# Modelling nanobody swaps against a 4'-phosphopantetheinyl transferase

The target is a 4'-phosphopantetheinyl transferase domain-containing protein from Dictyosteliaceae.

Target sequence: MNKIFGIGNDIVKISRLESSFKRHGDKFLKRAFNEVEISIFKSLNPTASITESIDDNDNSELNNNNNNNNNNNNNNNNRGFEYLAGRWAAKESIYKAIGNQDRSKLNFQNIQILNESNGRPYVNLLETTESYFKELGINKIHLAISHDTDYAISNVILESNESTKN

Starting nanobody, numbered sequentially along the chain: EVQLVESGGGLVQPGGSLRLSCAASGRFFNALLLGWFRQAPGKGRELVASIGSSDGSKYYPDSVEGRFTISRDNAKRMVYLQMNSLRAEDTAVYYCAALFIDSSSRFPEYWGQGTQVTVSS

Structure prediction before any mutation:
């Protein structure tokens, strides 16, 4: 008999994700996304693929002043950020769904988000994160992602087939 | 169903070349993104080349740039991956894949069955 291990959700503002990428470049991406997600993003938004961190000074709030005046989430270049925002929300939703477990064992780069042919997203766990979920007894991850305008939202339900007593 | 059919895999020595082909029938030829992915045993999938449907723009990750070339033939509805200067680390199953976006802003993915490329001396 399957039981609900946990539930999580998250909402991501797509334009703020885009701003973070413009400030930090690939360094931002490598913190949370695996190589396949980064490569798909760069394929969807090829003009963004060369951005690197410009300096070591962290002046983010002061430096964003006029850099985004021609971009919006509905333009031909924003499909990449829409794609990433859904993945970010999904990973955050999974992180929240595991509750008070040891967060150091959860590696976002090992949470690969893929899609079925009907568009339904699903989770492919890799490496130590896969082992960690098996240790917790989690055997199903249910994922939904929606987008509207400048937002992506994700919902996650984790199932286990183990009876948990205190 | 199977709408992406790969061919051209095989065994090759380091420094050699292979050309992979993908027949992309019907609507799959006009996907948002057509590309080649690879997966070595025990590893996640990696994009190695893509071509956009609207402007024909191409993308290669650093690991293969300068060695791999993607192209498409609209008349034959074929996508090709030319792989030159092959290395042992290029050994993997190679997949042709198509990525869409639907009216609900989902990203449907379609994958071929894969073709094995083995680079060994």
């Amino acid at each position: 008999m399957n039981k609900i291990f946990g539930i999580g959700n998250d909402i991501v503002k797509i334009s703020r994700l885009e701003s973070s990428f413009k400030r930090h470049g690939d360094k931002f991406l490598k913190r949370a996304f695996n190589e396949v997600e980064i490569s798909i993003f760069k394929s969807l938004n090829p003009t963004a693929s060369i951005t690197e961190s410009i300096d070591d000074n962290d002046n983010s709030e002061l430096n964003n002043n006029n850099n985004n005046n021609n971009n919006n989430n509905n333009n031909n270049n924003n499909r990449g950020f829409e794609y990433l925002a859904g993945r970010w929300a999904a990973k955050e939703s999974i992180y929240k769904a595991i509750g008070n477990q040891d967060r150091s064992k959860l590696n976002f780069q090992n949470i690969q988000i893929l899609n079925e042919s009907n568009g339904r997203p699903y989770v492919n766990l890799l490496e130590t994160t896969e082992s960690y979920f098996k240790e917790l007894g989690i055997n199903k991850i249910h994922l939904a992602i929606s987008h509207d305008t400048d937002y992506a939202i994700s919902n996650v339900i984790l199932e286990s087939n183990e009876s948990t007593k205190n | 169903e199977v709408q992406l059919v790969e061919s051209g895999g095989g065994l090759v020595q380091p420094g050699g070349s292979l050309r992979l082909s993908c027949a992309a029938s019907g609507r799959f030829f006009n996907a948002l993104l057509l590309g080649w992915f690879r997966q070595a045993p025990g590893k996640g999938r990696e994009l190695v080349a893509s071509i956009g449907s609207s402007d024909g723009s191409k993308y290669y990750p650093d690991s293969v740039e300068g060695r791999f070339t993607i192209s498409r033939d609209n008349a034959k509805r074929m996508v090709y991956l030319q792989m030159n200067s092959l290395r042992a680390e290029d050994t993997a199953v190679y997949y042709c894949a198509a990525l869409f976006i639907d009216s609900s802003s989902r990203f449907p993915e379609y994958w071929g069955q894969g073709t094995q490329v083995t680079v060994s001396s």

Every structure and binding outcome here comes from computation, and nothing has been measured.

## 1. L33G and S50P

The starting design is the first parent. Its L33, in CDR1, rests against target S43, and its S50, in CDR2, hydrogen-bonds to the same serine. Is L33G with S50P a predicted upgrade over the parent for binding?

No, it is a large predicted downgrade, with no reliable placement on the target. Glycine removes a packing side chain, while proline removes a hydroxyl and constrains the backbone. Either could be responsible.

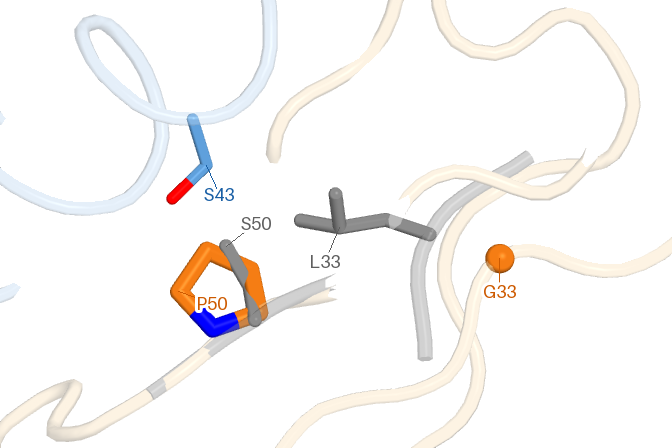
Swaps L33G and S50P on the parent's pose near target S43, with old side chains gray, new ones orange and target residues blue. The close-ups each come from a single predicted structure, whose polar contacts are dashed; a bond that most other predictions lack is treated as absent in the text.

## 2. L99Y

Binder L99, in CDR3, makes a hydrophobic contact with target L44. Is L99Y an upgrade in the model?

No, a steep downgrade. The mutant finds no convincing pose, so there are no new contacts to inspect. Tyrosine's polar tip may be hard to accommodate in these greasy surroundings.

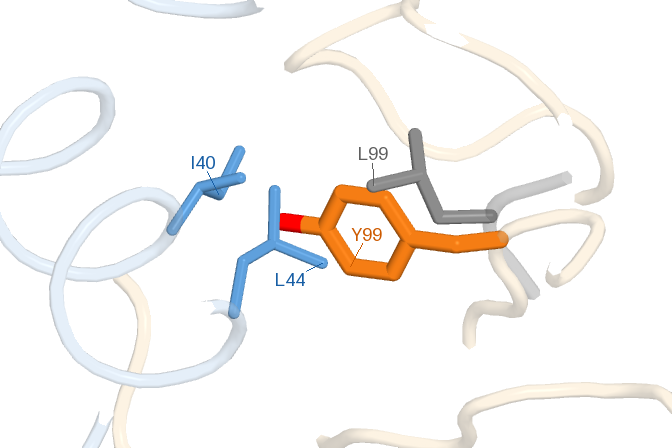
L99Y on the parent's pose, with target I40 and L44.

## 3. D102K and R106T

In CDR3, D102 grazes target N118, while R106 hydrogen-bonds to the N118 backbone and lies against target G119. What do D102K and R106T do to predicted binding?

They impair it, and the pose becomes uncertain. Threonine is probably too short to reach where arginine does, but the simultaneous charge reversal at 102 could also matter.

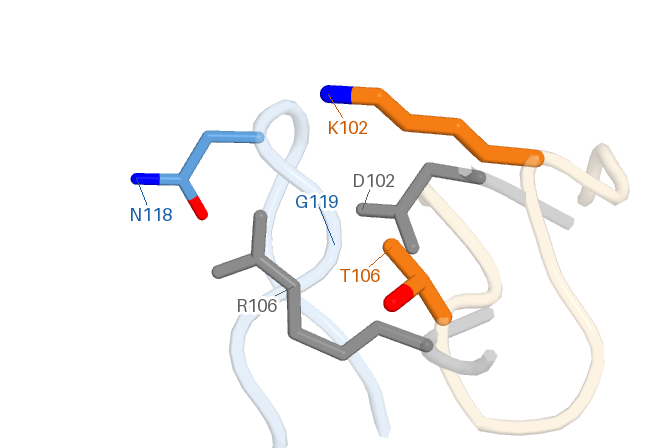
R106T and D102K, with target N118 and G119.

## 4. L99R

The parent still has L99 against target L44. Would the L99R mutant be expected to bind less well than the parent?

Yes, less well, and it has no dependable pose. Burying a charge is costly without a partner, so arginine, like tyrosine, may bring unwanted polarity to a hydrophobic spot.

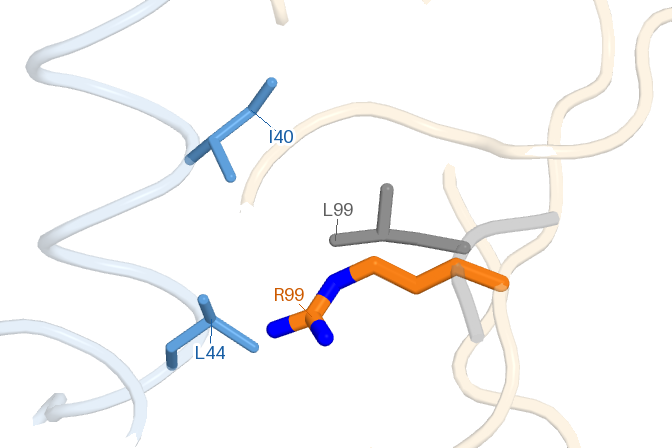
L99R on the parent's pose, with target I40 and L44.

## 5. Y59N

Binder Y59, in CDR2, lies across target S39, K42 and S43. Is Y59N a predicted upgrade over the parent?

No, it is a sideways move, and the parent stays. N59 hydrogen-bonds to S43, and framework R45 gains a backbone hydrogen bond to target Q112. These polar contacts may roughly offset the lost ring packing.

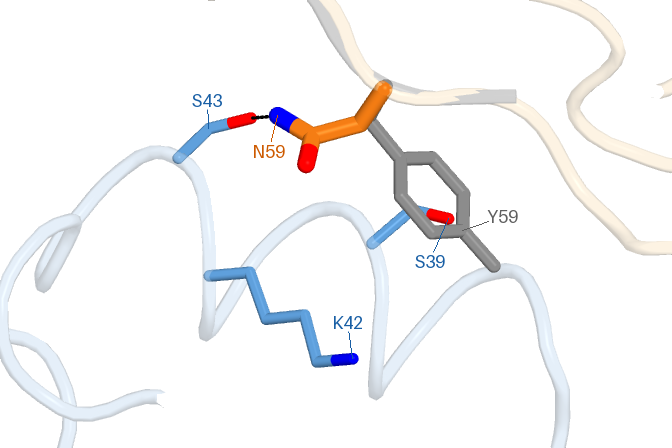
Y59N, with the parent laid onto the mutant's pose beside target S39, K42 and S43.

## 6. L99F

This swap again replaces the CDR3 leucine that touches target L44. Is L99F an upgrade in the model?

Yes, an upgrade, and this mutant becomes the parent. F99 settles against target V36 and I40. Binder I101 now meets L44, L33 meets target S39, and the L32 backbone hydrogen-bonds to target S43, while Y59 loses its contact with S39.

A nonpolar ring seems to suit this hydrophobic helix face. Tyrosine differs only by a hydroxyl, which suggests that its trouble comes from that group's polarity or extra length.

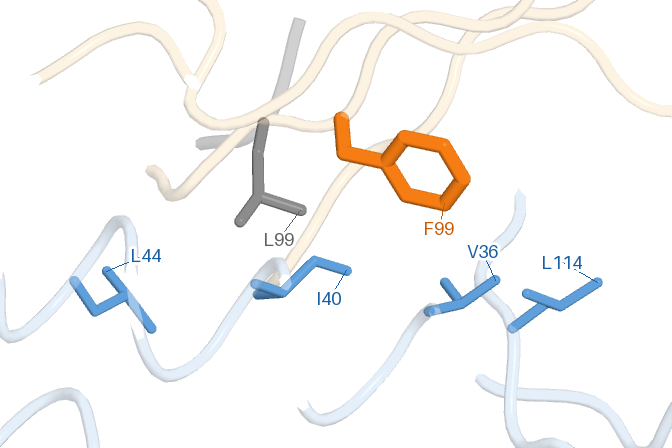
L99F, with target V36, I40, L44 and L114.

## 7. I101T and S105E

In the parent's CDR3, I101 touches target L44 and R79, and S105 hydrogen-bonds to R79. How do I101T and S105E affect predicted binding?

They impair it severely, leaving no trustworthy pose. Threonine gives up hydrophobic surface, and glutamate, although opposite in charge to R79, may be too long for the serine's place. The two effects cannot be separated.

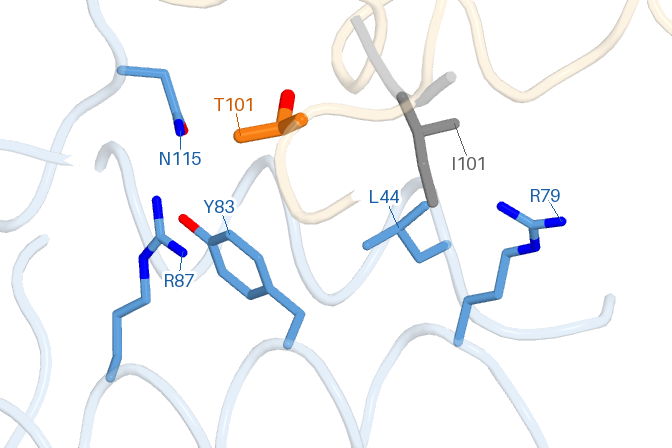
I101T, with target L44, R79, Y83, R87 and N115.

## 8. S50D and R106Y

Binder S50 now only brushes target S39. R106 still hydrogen-bonds to the backbone of target N118 and touches G119. Would S50D with R106Y be expected to bind less well than the parent?

Yes, far less well, and the model cannot place the mutant with confidence. Tyrosine may not reproduce arginine's flexible reach to the loop, and aspartate may put an unpaired charge at the interface. Both mutants that replace R106 lose ground, but each carries another swap.

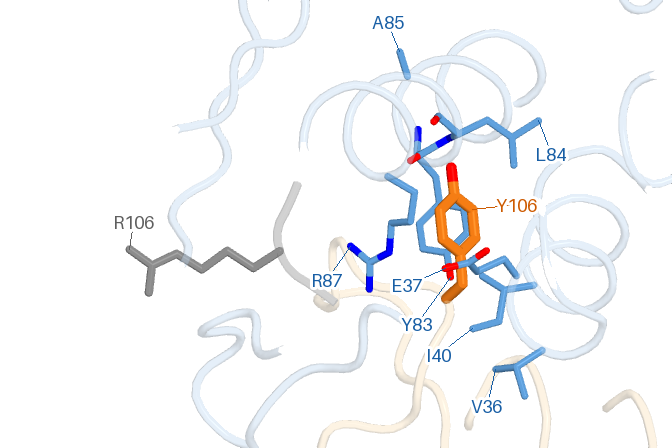
R106Y on the parent's pose, with target residues including V36, I40, Y83 and R87.

## 9. S50D and S54T

Both CDR2 serines touch the target lightly: S50 at S39, and S54 at K42, S43 and P46. Is S50D with S54T a predicted upgrade over the parent?

No, it is a major downgrade, with no settled pose. S50D is shared with the previous mutant, which casts suspicion on it, but threonine's extra methyl could also crowd position 54.

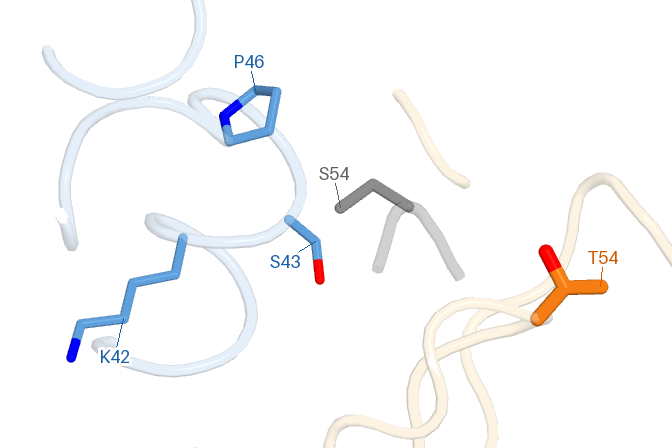
S54T on the parent's pose, with target K42, S43 and P46.

## 10. S54Q

Here the only residue swapped is binder S54, which skims target K42, S43 and P46. Is S54Q an upgrade in the model?

No, a large downgrade, again without a credible pose. Such light contacts do not explain the size of the drop. Position 54 may need a small residue for fit or loop shape, which would also agree with the S54T result.

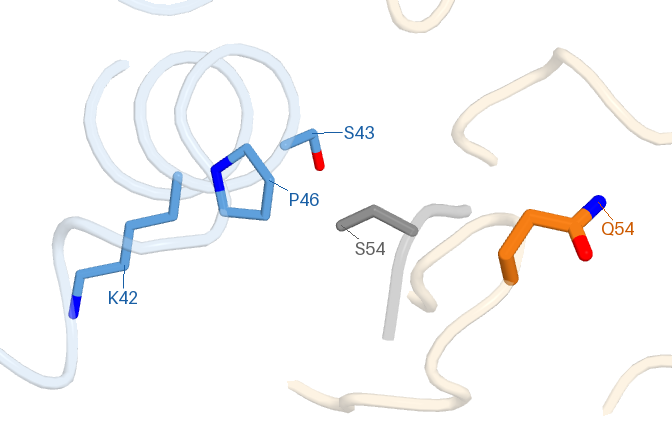
S54Q on the parent's pose, with target K42, S43 and P46.

## 11. F107E

Binder F107, in CDR3, nestles against target L44 and Y83. What does F107E do to predicted binding?

It impairs it. The nanobody adopts a different pose, in which E107 makes no lasting contact with the target. A carboxylate is probably a poor substitute for a ring between leucine and tyrosine side chains.

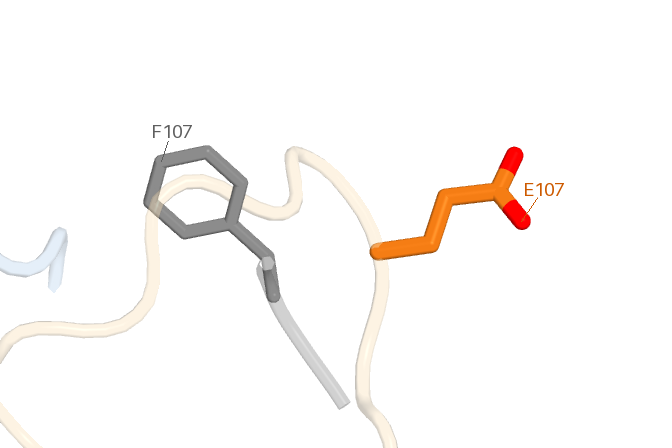
F107E, with the parent laid onto the mutant's pose and no target residue near enough to draw.

## 12. S105V and P108L

In CDR3, S105 hydrogen-bonds to target R79, and P108 sits against target S117. Would S105V with P108L be expected to bind less well than the parent?

Yes, much less well, with no reliable pose. Valine cannot make the serine's side-chain hydrogen bond, and losing proline may loosen the loop. Neither swap is tested alone.

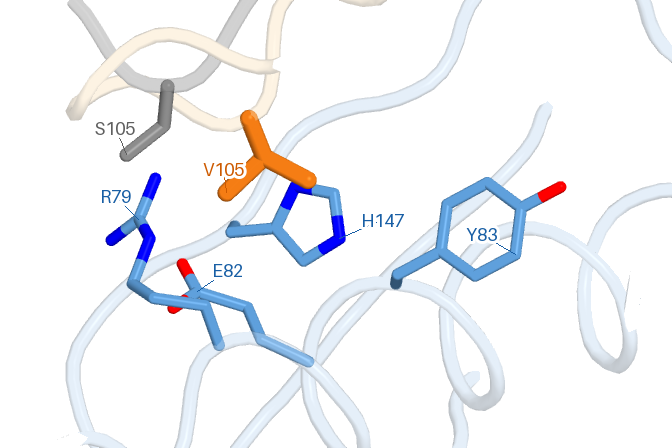
S105V, with target R79, E82, Y83 and H147.

## 13. G52S

Binder G52, in CDR2, makes only glancing contact with target S43. Is G52S a predicted upgrade over the parent?

Yes, it is an upgrade, and this mutant is the new parent. S52 hydrogen-bonds to S43, S54 to the S43 backbone, and S50 to target S39. In CDR1, L32 gives up its backbone hydrogen bond to S43, and L33 loses contact with target I40.

One small hydroxyl appears to help all three CDR2 serines engage the polar part of the helix.

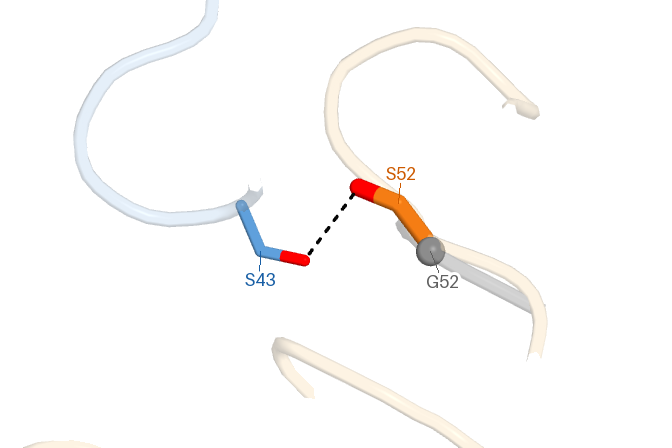
G52S, with target S43.

## 14. F107G

In this parent, the ring of binder F107 leans on target Y83. Is F107G an upgrade in the model?

No, a severe downgrade. G107 only grazes target N115, and framework R45 loses its backbone hydrogen bond to target N124. Together with F107E, this suggests that the site needs a bulky hydrophobic side chain. Glycine may also make CDR3 too flexible.

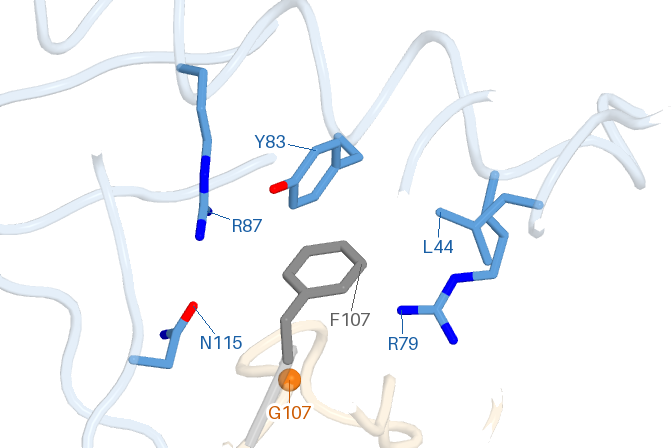
F107G, with target L44, R79, Y83, R87 and N115.

## 15. F100G and E109A

In CDR3, F100 has no persistent target contact. E109 touches target L114 and N115, and hydrogen-bonds to the N115 backbone and to target Y122. How do F100G and E109A affect predicted binding?

They improve it, and both are kept. G100 also stays clear of the target, while A109 makes a backbone-to-backbone hydrogen bond with N115. Binder R106 gains contact with N115, and F107 with target I40 and L44. Binder I101 leaves target L44 and R79, and R45 loses a hydrogen bond to Y122.

The smaller residues may let CDR3 reseat with F107 more fully engaged, though neither swap can be credited alone.

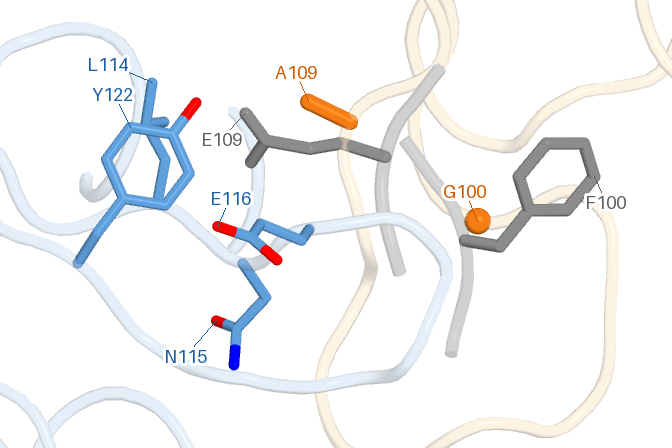
E109A and F100G, with target L114, N115, E116 and Y122.

## The resulting design

The best design carries G52S, L99F, F100G and E109A. It has a confidently modelled interface and is predicted to bind far better than the start.

Final sequence: EVQLVESGGGLVQPGGSLRLSCAASGRFFNALLLGWFRQAPGKGRELVASISSSDGSKYYPDSVEGRFTISRDNAKRMVYLQMNSLRAEDTAVYYCAAFGIDSSSRFPAYWGQGTQVTVSS

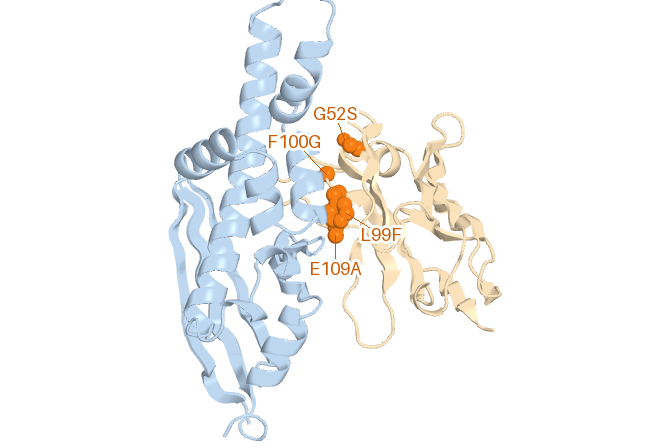
The final complex, with the target pale blue, the binder pale orange and the swapped side chains as orange spheres.

## What this target wants

The predictions favor nonpolar rings against the target's helices: binder F99 on V36 and I40, and F107 on I40, L44, R79 and Y83. Tyrosine or arginine at 99, and glutamate or glycine at 107, all weaken predicted binding.

Around target S43, they favor small hydrogen-bonding side chains, particularly serines at binder 52 and 54. Glutamine at 54 is best avoided, while position 59 tolerates either tyrosine or asparagine.

Along target N115 to G119, they favor close CDR3 contact from R106, P108 and Y110, with the backbone of A109 bonded to N115. Small residues at 100 and 109 are favored as a pair. Binder L33, S50, I101, D102, S105, R106 and P108 are changed only in double mutants that fare worse, so keeping them is prudent, although their individual importance is unresolved.